# Mutating a minibinder against an HPF/RaiA family protein

The target is a ribosome-associated protein of the HPF/RaiA family from an unclassified Seonamhaeicola, and the sequence used here may be a single domain of it. The binding site is mostly helical, with contributions from loops and strands, and it mixes aromatic side chains with charged and polar ones.

Target sequence: MKMIFKHEETKKSDYLRQYAIGKLQALTRRYPFAIKAAVTLKKVPKDYDKGNICGIKLSLPGPEIYASSNENNFIRAINNTVKNLGVLLEKRKLILVHK

The starting design is an 88-residue minibinder that meets this site with its second helix, its third strand and the loop between them.

Starting sequence: MTLEFPFRRRVGRVDVDIRIRFSDVEDEARARRVAERIVDRFERRAASLPANPSDEAIRDALYMALHDVLERNPDLQAEVNLNFRRLN

Backbone model:
């Protein structure tokens, strides 16, 4: 699976990219029909409770899927976004196999 | 310069080899202190894990520790490598 990172407000954070890549690689081992992931990490500067947003768009056979999370740190945001993508991917897998 | 610091820790029944790598480092002593702080934070987080935690749970604890420490060191670019060996 091809991975593209898009963010303008997060400083260079090798470990955040590495964490996201690892989570997405584990996801694609289970759902090999995923083609490409576009990952966005964004910080909302005036949200003191949360403000760390991860959005991931997956290109698949058929319509793309998208999940996002707003959390109090980027590790949690990435983890929850990938978890939500897994739910959506399981539903798509059933549709693809059913045919 | 690129510096890599190796650590080995036991989490319950799992031996964990941790390698923390920093790129574009000018101060080796500082980088070593930051790496040690990351692993110390990791140990505290890992103390609440069960006796036979999953690789995923250990990895999550380490990345949370990385995040906690590196937010205060935004000039450091870090990567990590983990290897797990499970003991019966």

All structures and outcomes here are computed, so read them as plausible predictions that no experiment has checked.

## Step 1: H67→A

Binder H67, in the second helix, hydrogen-bonds to target Y15 and rests against target Y15, N73, F74 and I75. With alanine there, computed binding goes down sharply, and the binder can no longer be placed reliably. A methyl group probably leaves a gap, and it cannot supply the hydrogen bond. The starting design is kept.

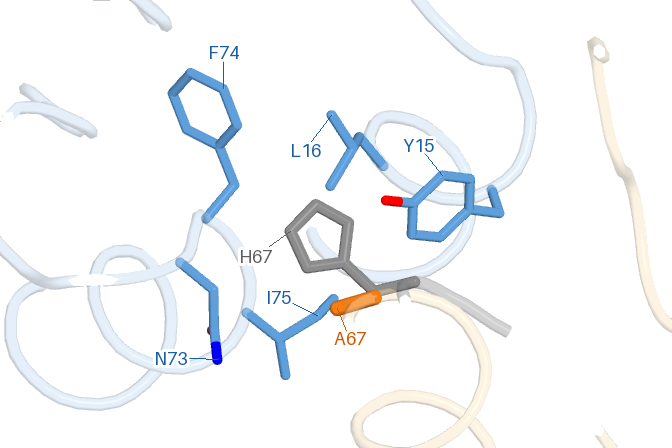
Binder H67→A beside target Y15, L16, N73, F74 and I75, with the old side chain gray, the new one orange and target residues blue. These views use one predicted model apiece and draw its polar contacts as dashes; only those that persist from model to model count as bonds in the text.

## Step 2: N52→S, H67→A and N81→G

The same replacement of H67, the partner of target Y15, now comes with mutations at binder N52 (loop) and N81 (third strand), neither of which touches the target consistently. The trio scores far below the starting design and is dropped. No dependable complex emerges, and losing the histidine may be explanation enough.

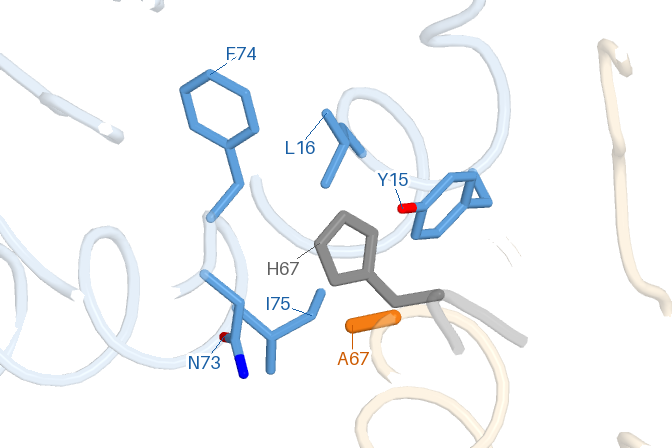
Binder H67→A with target Y15, L16, N73, F74 and I75.

## Step 3: L66→Y

Binder L66, also in the second helix, lies against target Y15. Tyrosine here is predicted to impair binding severely, so leucine stays. The bound arrangement becomes uncertain, but a rigid, bulky ring may well crowd the target's tyrosine.

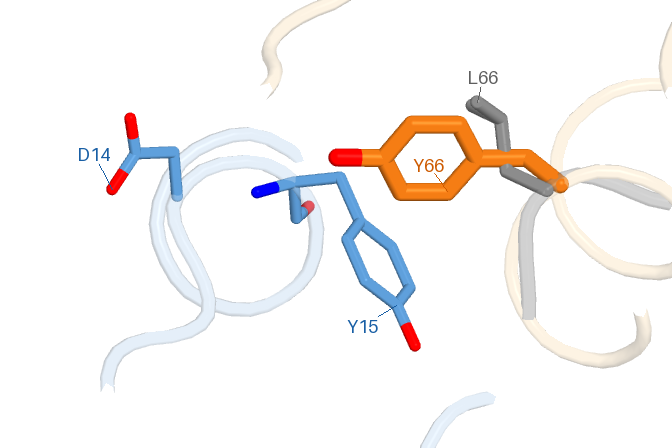
Binder L66→Y, overlaid on the earlier complex, near target D14 and Y15.

## Step 4: Y63→M, M64→L and H67→V

Along the second helix, binder Y63 touches target Y15 and Y19 and hydrogen-bonds to target Q18. Binder M64 meets target N73 and I75, and binder H67 bonds to target Y15. Replacing all three is expected to hurt greatly, and the set is discarded. The binder has no clear placement. Lost hydrogen-bonding groups are a plausible cause, though the blame cannot be assigned to one mutation.

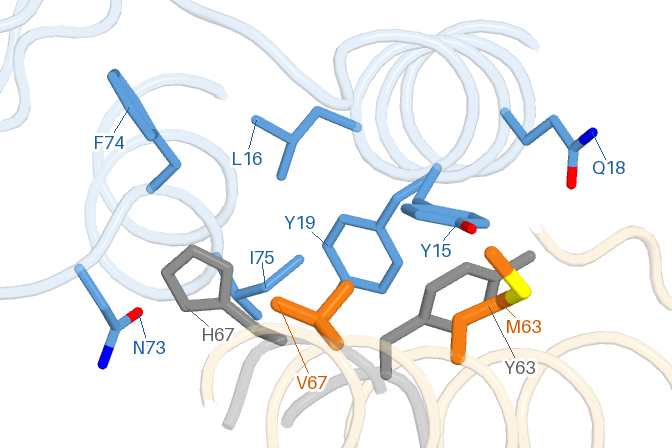
Binder H67→V and Y63→M among target Y15, Q18, Y19, N73, F74 and I75.

## Step 5: L66→F, E71→Y and A78→F

In the binder's helix, L66 contacts target Y15, while E71 has no lasting partner. Binder A78, in the third strand, shares a backbone hydrogen bond with target Y15. Computed binding goes far down when all three become aromatic, so none is kept. With no trustworthy complex to inspect, crowding around target Y15 is only a guess.

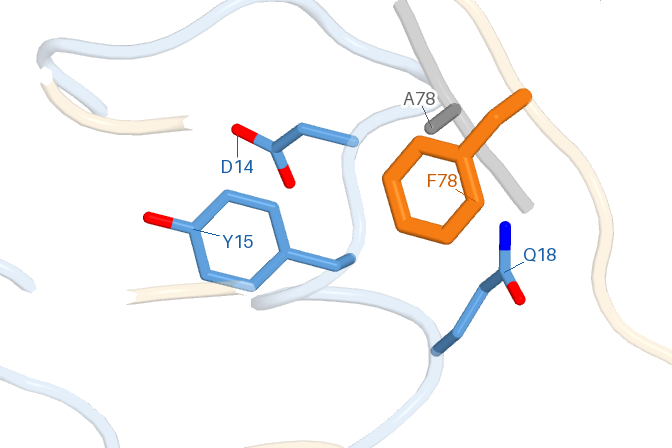
Binder A78→F with target D14, Y15 and Q18.

## Step 6: H67→F

Phenylalanine offers another ring where binder H67 sits against target Y15, N73, F74 and I75. It scores far below the starting design, which stands. The binder finds no settled position, suggesting that a ring is insufficient here and that the polar bond to target Y15 matters.

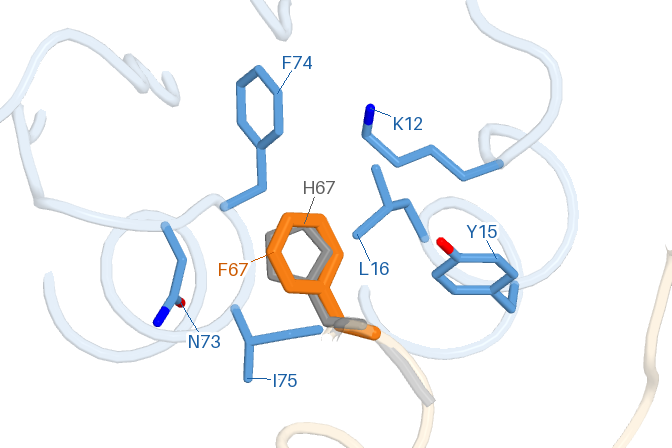
Binder H67→F amid target K12, Y15, L16, N73, F74 and I75.

## Step 7: D60→F

Binder D60, in the second helix, touches and hydrogen-bonds to target Y19 and forms a salt bridge with target K23. Phenylalanine is predicted to impair binding heavily and is not retained. Its contacts are uncertain, but a large nonpolar ring can replace neither polar interaction, which likely explains the loss.

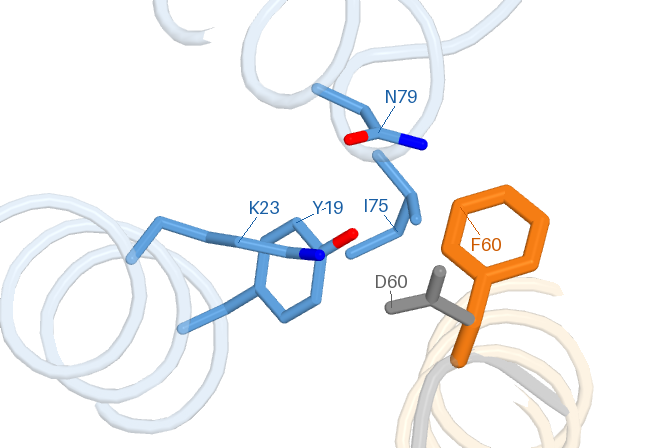
Binder D60→F, superimposed on the earlier complex, with target Y19, K23, I75 and N79.

## Step 8: E56→Q, D60→E and Q77→Y

The binder's helical E56 and D60 both pair with target K23, D60 also bonds to target Y19, and the binder's loop residue Q77 leans on target K12. This combination scores below the starting design and is set aside. Binder E60 and Y77 preserve the earlier contacts, whereas Q56 only grazes target K23. The missing salt bridge may contribute, but it is not tested alone.

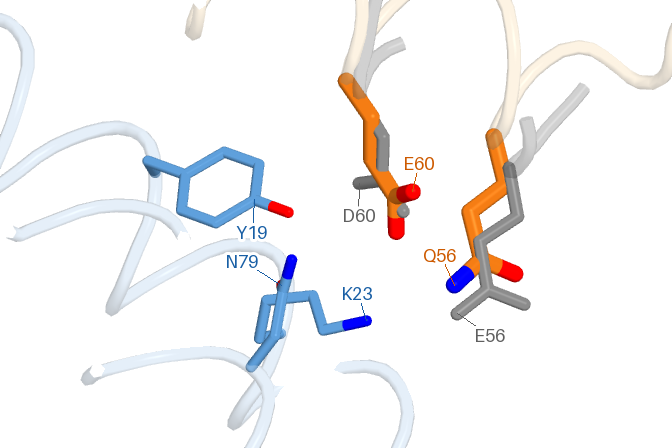
Binder D60→E and E56→Q facing target Y19, K23 and N79.

## Step 9: L70→A

Binder L70 is another helix residue touching target Y15. Trimming it to alanine is expected to hurt, so leucine remains. Alanine still reaches the tyrosine, and binder H67 gains a hydrogen bond to the backbone of target F74. Presumably the smaller side chain buries less of the tyrosine ring.

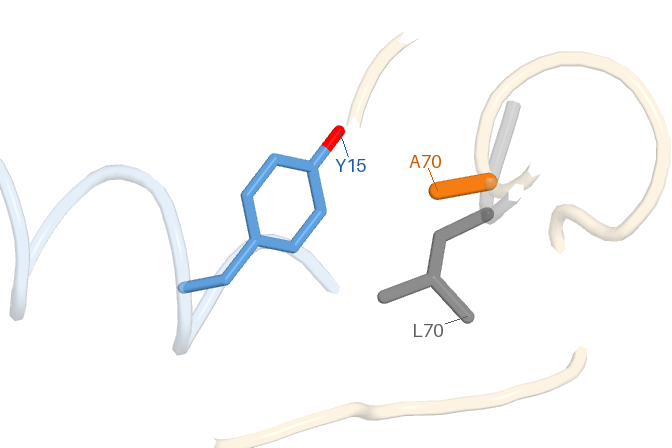
Binder L70→A next to target Y15.

## Step 10: E56→F, Q77→R and E79→R

Binder E56 pairs with target K23, binder Q77 touches target K12, and binder E79, in the third strand, sits against the similarly charged target D14. Computed binding goes down with these mutations, and the starting design carries on. The complex is too uncertain for contacts to explain why. Any benefit of a positive charge near target D14 could be masked by the other changes.

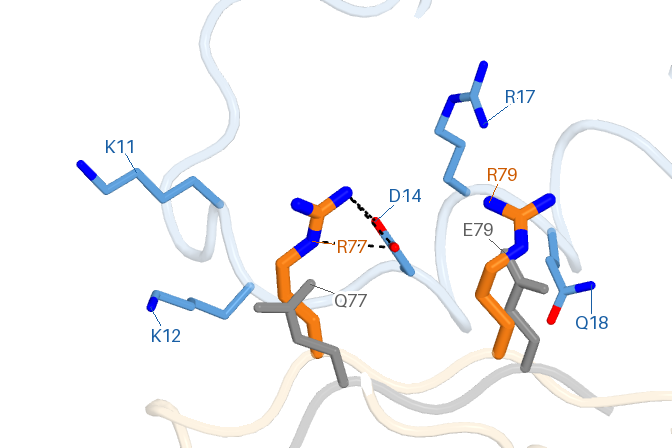
Binder Q77→R and E79→R with target K11, K12, D14, R17 and Q18.

## Step 11: M64→E

Binder M64 lies on target N73 and I75. Glutamate at this helix position is predicted to improve binding, making this the best design so far. It keeps contact with target I75 and adds a salt bridge to target R76, the likely source of the gain. Binder H67 also bonds to the backbone of target F74, although binder R45 now lies near the like charge of target R76.

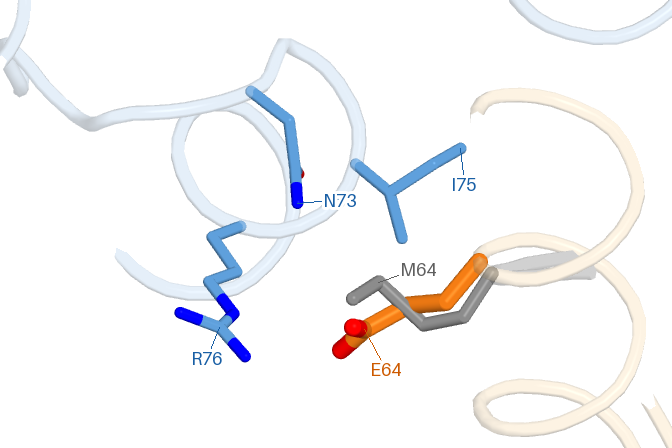
Binder M64→E beside target N73, I75 and R76.

## Step 12: D60→W, Q77→D and V80→Y

Binder D60 engages target Y19 and K23, while binder Q77 now just brushes target K11, K12 and D14. In the binder's third strand, the V80 backbone bonds to target Q18. The variant scores far below the best design so far and is abandoned. No reliable arrangement is found. As in step 7, an aromatic replacing D60 is a suspect, though the other mutations may contribute.

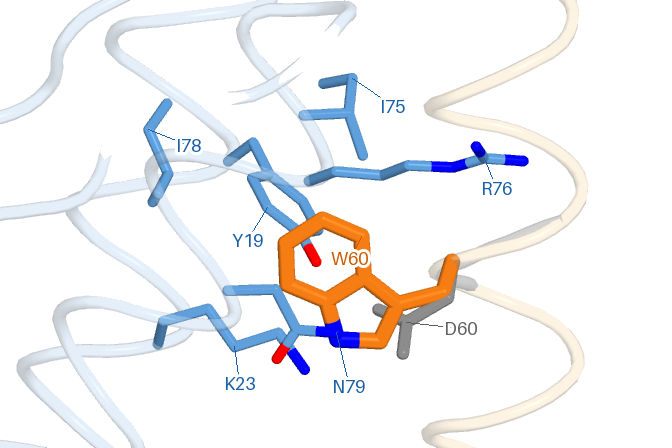
Binder D60→W, overlaid on the earlier complex, with target Y19, K23, I75, R76, I78 and N79.

## Step 13: L66→N

Asparagine puts a polar group of similar size where binder L66 meets target Y15. Computed binding goes down steeply, and leucine is kept. The new side chain still touches the tyrosine, but the backbone bond between binder A78 and target Y15 disappears. Nonpolar packing here may help seat the binder's strand.

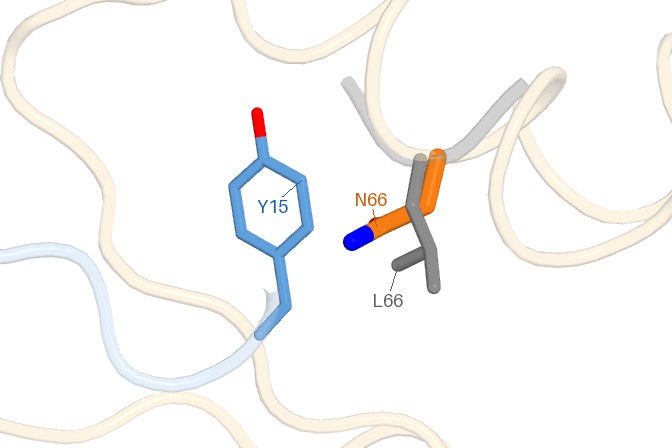
Binder L66→N against target Y15.

## Step 14: E64→L

Binder E64 contacts target I75 and pairs with target R76. A change to leucine is expected to hurt, so glutamate stays. Leucine retains the I75 contact without the salt bridge, supporting the idea that charge is what favors glutamate over both leucine and methionine.

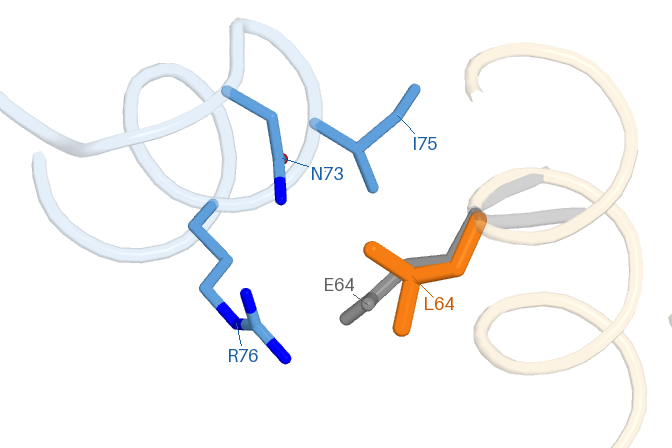
Binder E64→L with target N73, I75 and R76.

## Step 15: E79→T

Binder E79 holds its negative charge against target D14, another acid. With threonine, computed binding goes up substantially, and the mutation joins E64 in the best design so far. Binder T79 touches target D14 and Q18. Binder E64 gains a hydrogen bond to target N73 and packing against target R76, while binder Q77 bonds to the backbone of target K12. Relief of repulsion probably lets the interface settle, and threonine's branched side chain also suits a strand.

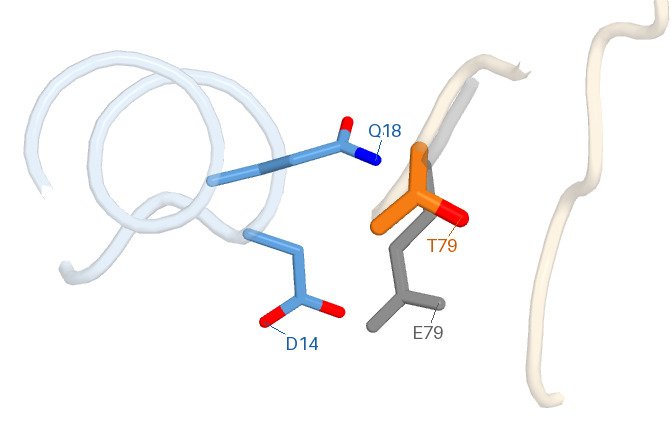
Binder E79→T near target D14 and Q18.

## Step 16: L66→M, H67→D and E71→Q

Binder L66 and H67 both touch target Y15. The histidine also contacts target N73, F74 and I75, with hydrogen bonds to the tyrosine and the F74 backbone. Binder E71 by now forms a salt bridge with target K43. Together the mutations score above the best design so far, and all are carried forward.

Binder M66 still meets target Y15, and binder D67 keeps both hydrogen bonds despite making less packing contact. Binder Q71 hydrogen-bonds to target K43 and N52 and rests on target F74. No single mutation can be credited, but aspartate may be tolerated because it preserves polar bonds that alanine, valine and phenylalanine cannot make.

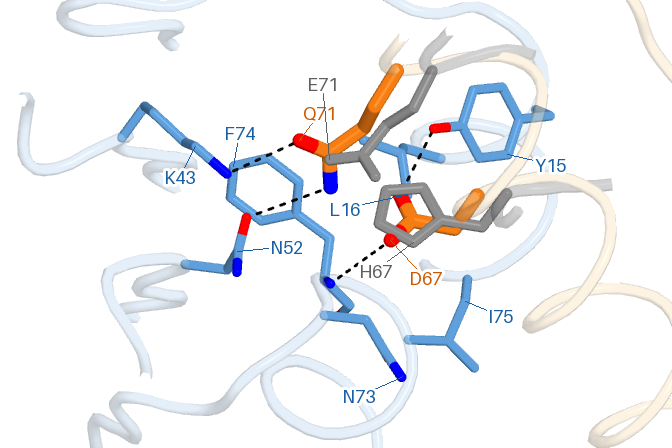
Binder H67→D and E71→Q among target Y15, K43, N52, N73, F74 and I75.

## The final design

The best design overall comes from step 16 and carries M64→E, L66→M, H67→D, E71→Q and E79→T. Its predicted binding is far better than that of the starting design, and its interface is modelled with confidence.

Final sequence: MTLEFPFRRRVGRVDVDIRIRFSDVEDEARARRVAERIVDRFERRAASLPANPSDEAIRDALYEAMDDVLQRNPDLQATVNLNFRRLN

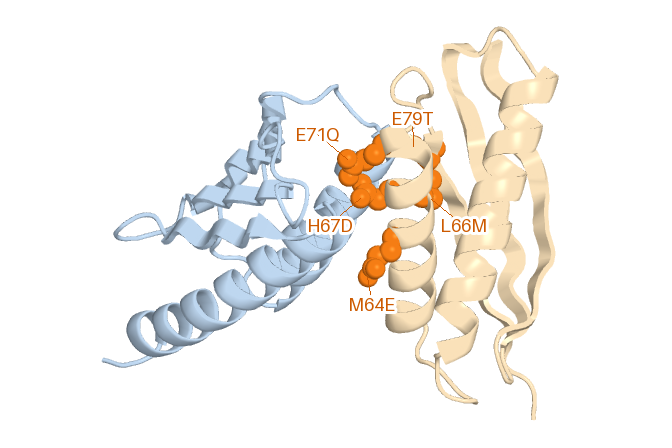
The final complex, with the target pale blue, the binder pale orange and side chains that differ from the start as orange spheres.

## What this target wants from a binder

The predictions favor an interface built around target Y15. The binder surrounds it with tyrosine at 63, a nonaromatic hydrophobic residue such as leucine or methionine at 66, leucine at 70, and a hydrogen-bonding histidine or aspartate at 67. Alongside, the backbones of binder A78 and V80 bond to target Y15 and Q18.

Around that center, the predictions favor matched polar chemistry. Aspartate at binder 60 bonds to target Y19 and N79, glutamate at 64 pairs with target R76, and neutral threonine at 79 suits target D14. Glutamine at binder 71 fits target K43 and N52, though it is only tested in combination.

The predictions argue against nonpolar residues at binder 67, aromatics at 60 or 66, asparagine at 66, trimming 70 to alanine, and an acid at 79 facing target D14.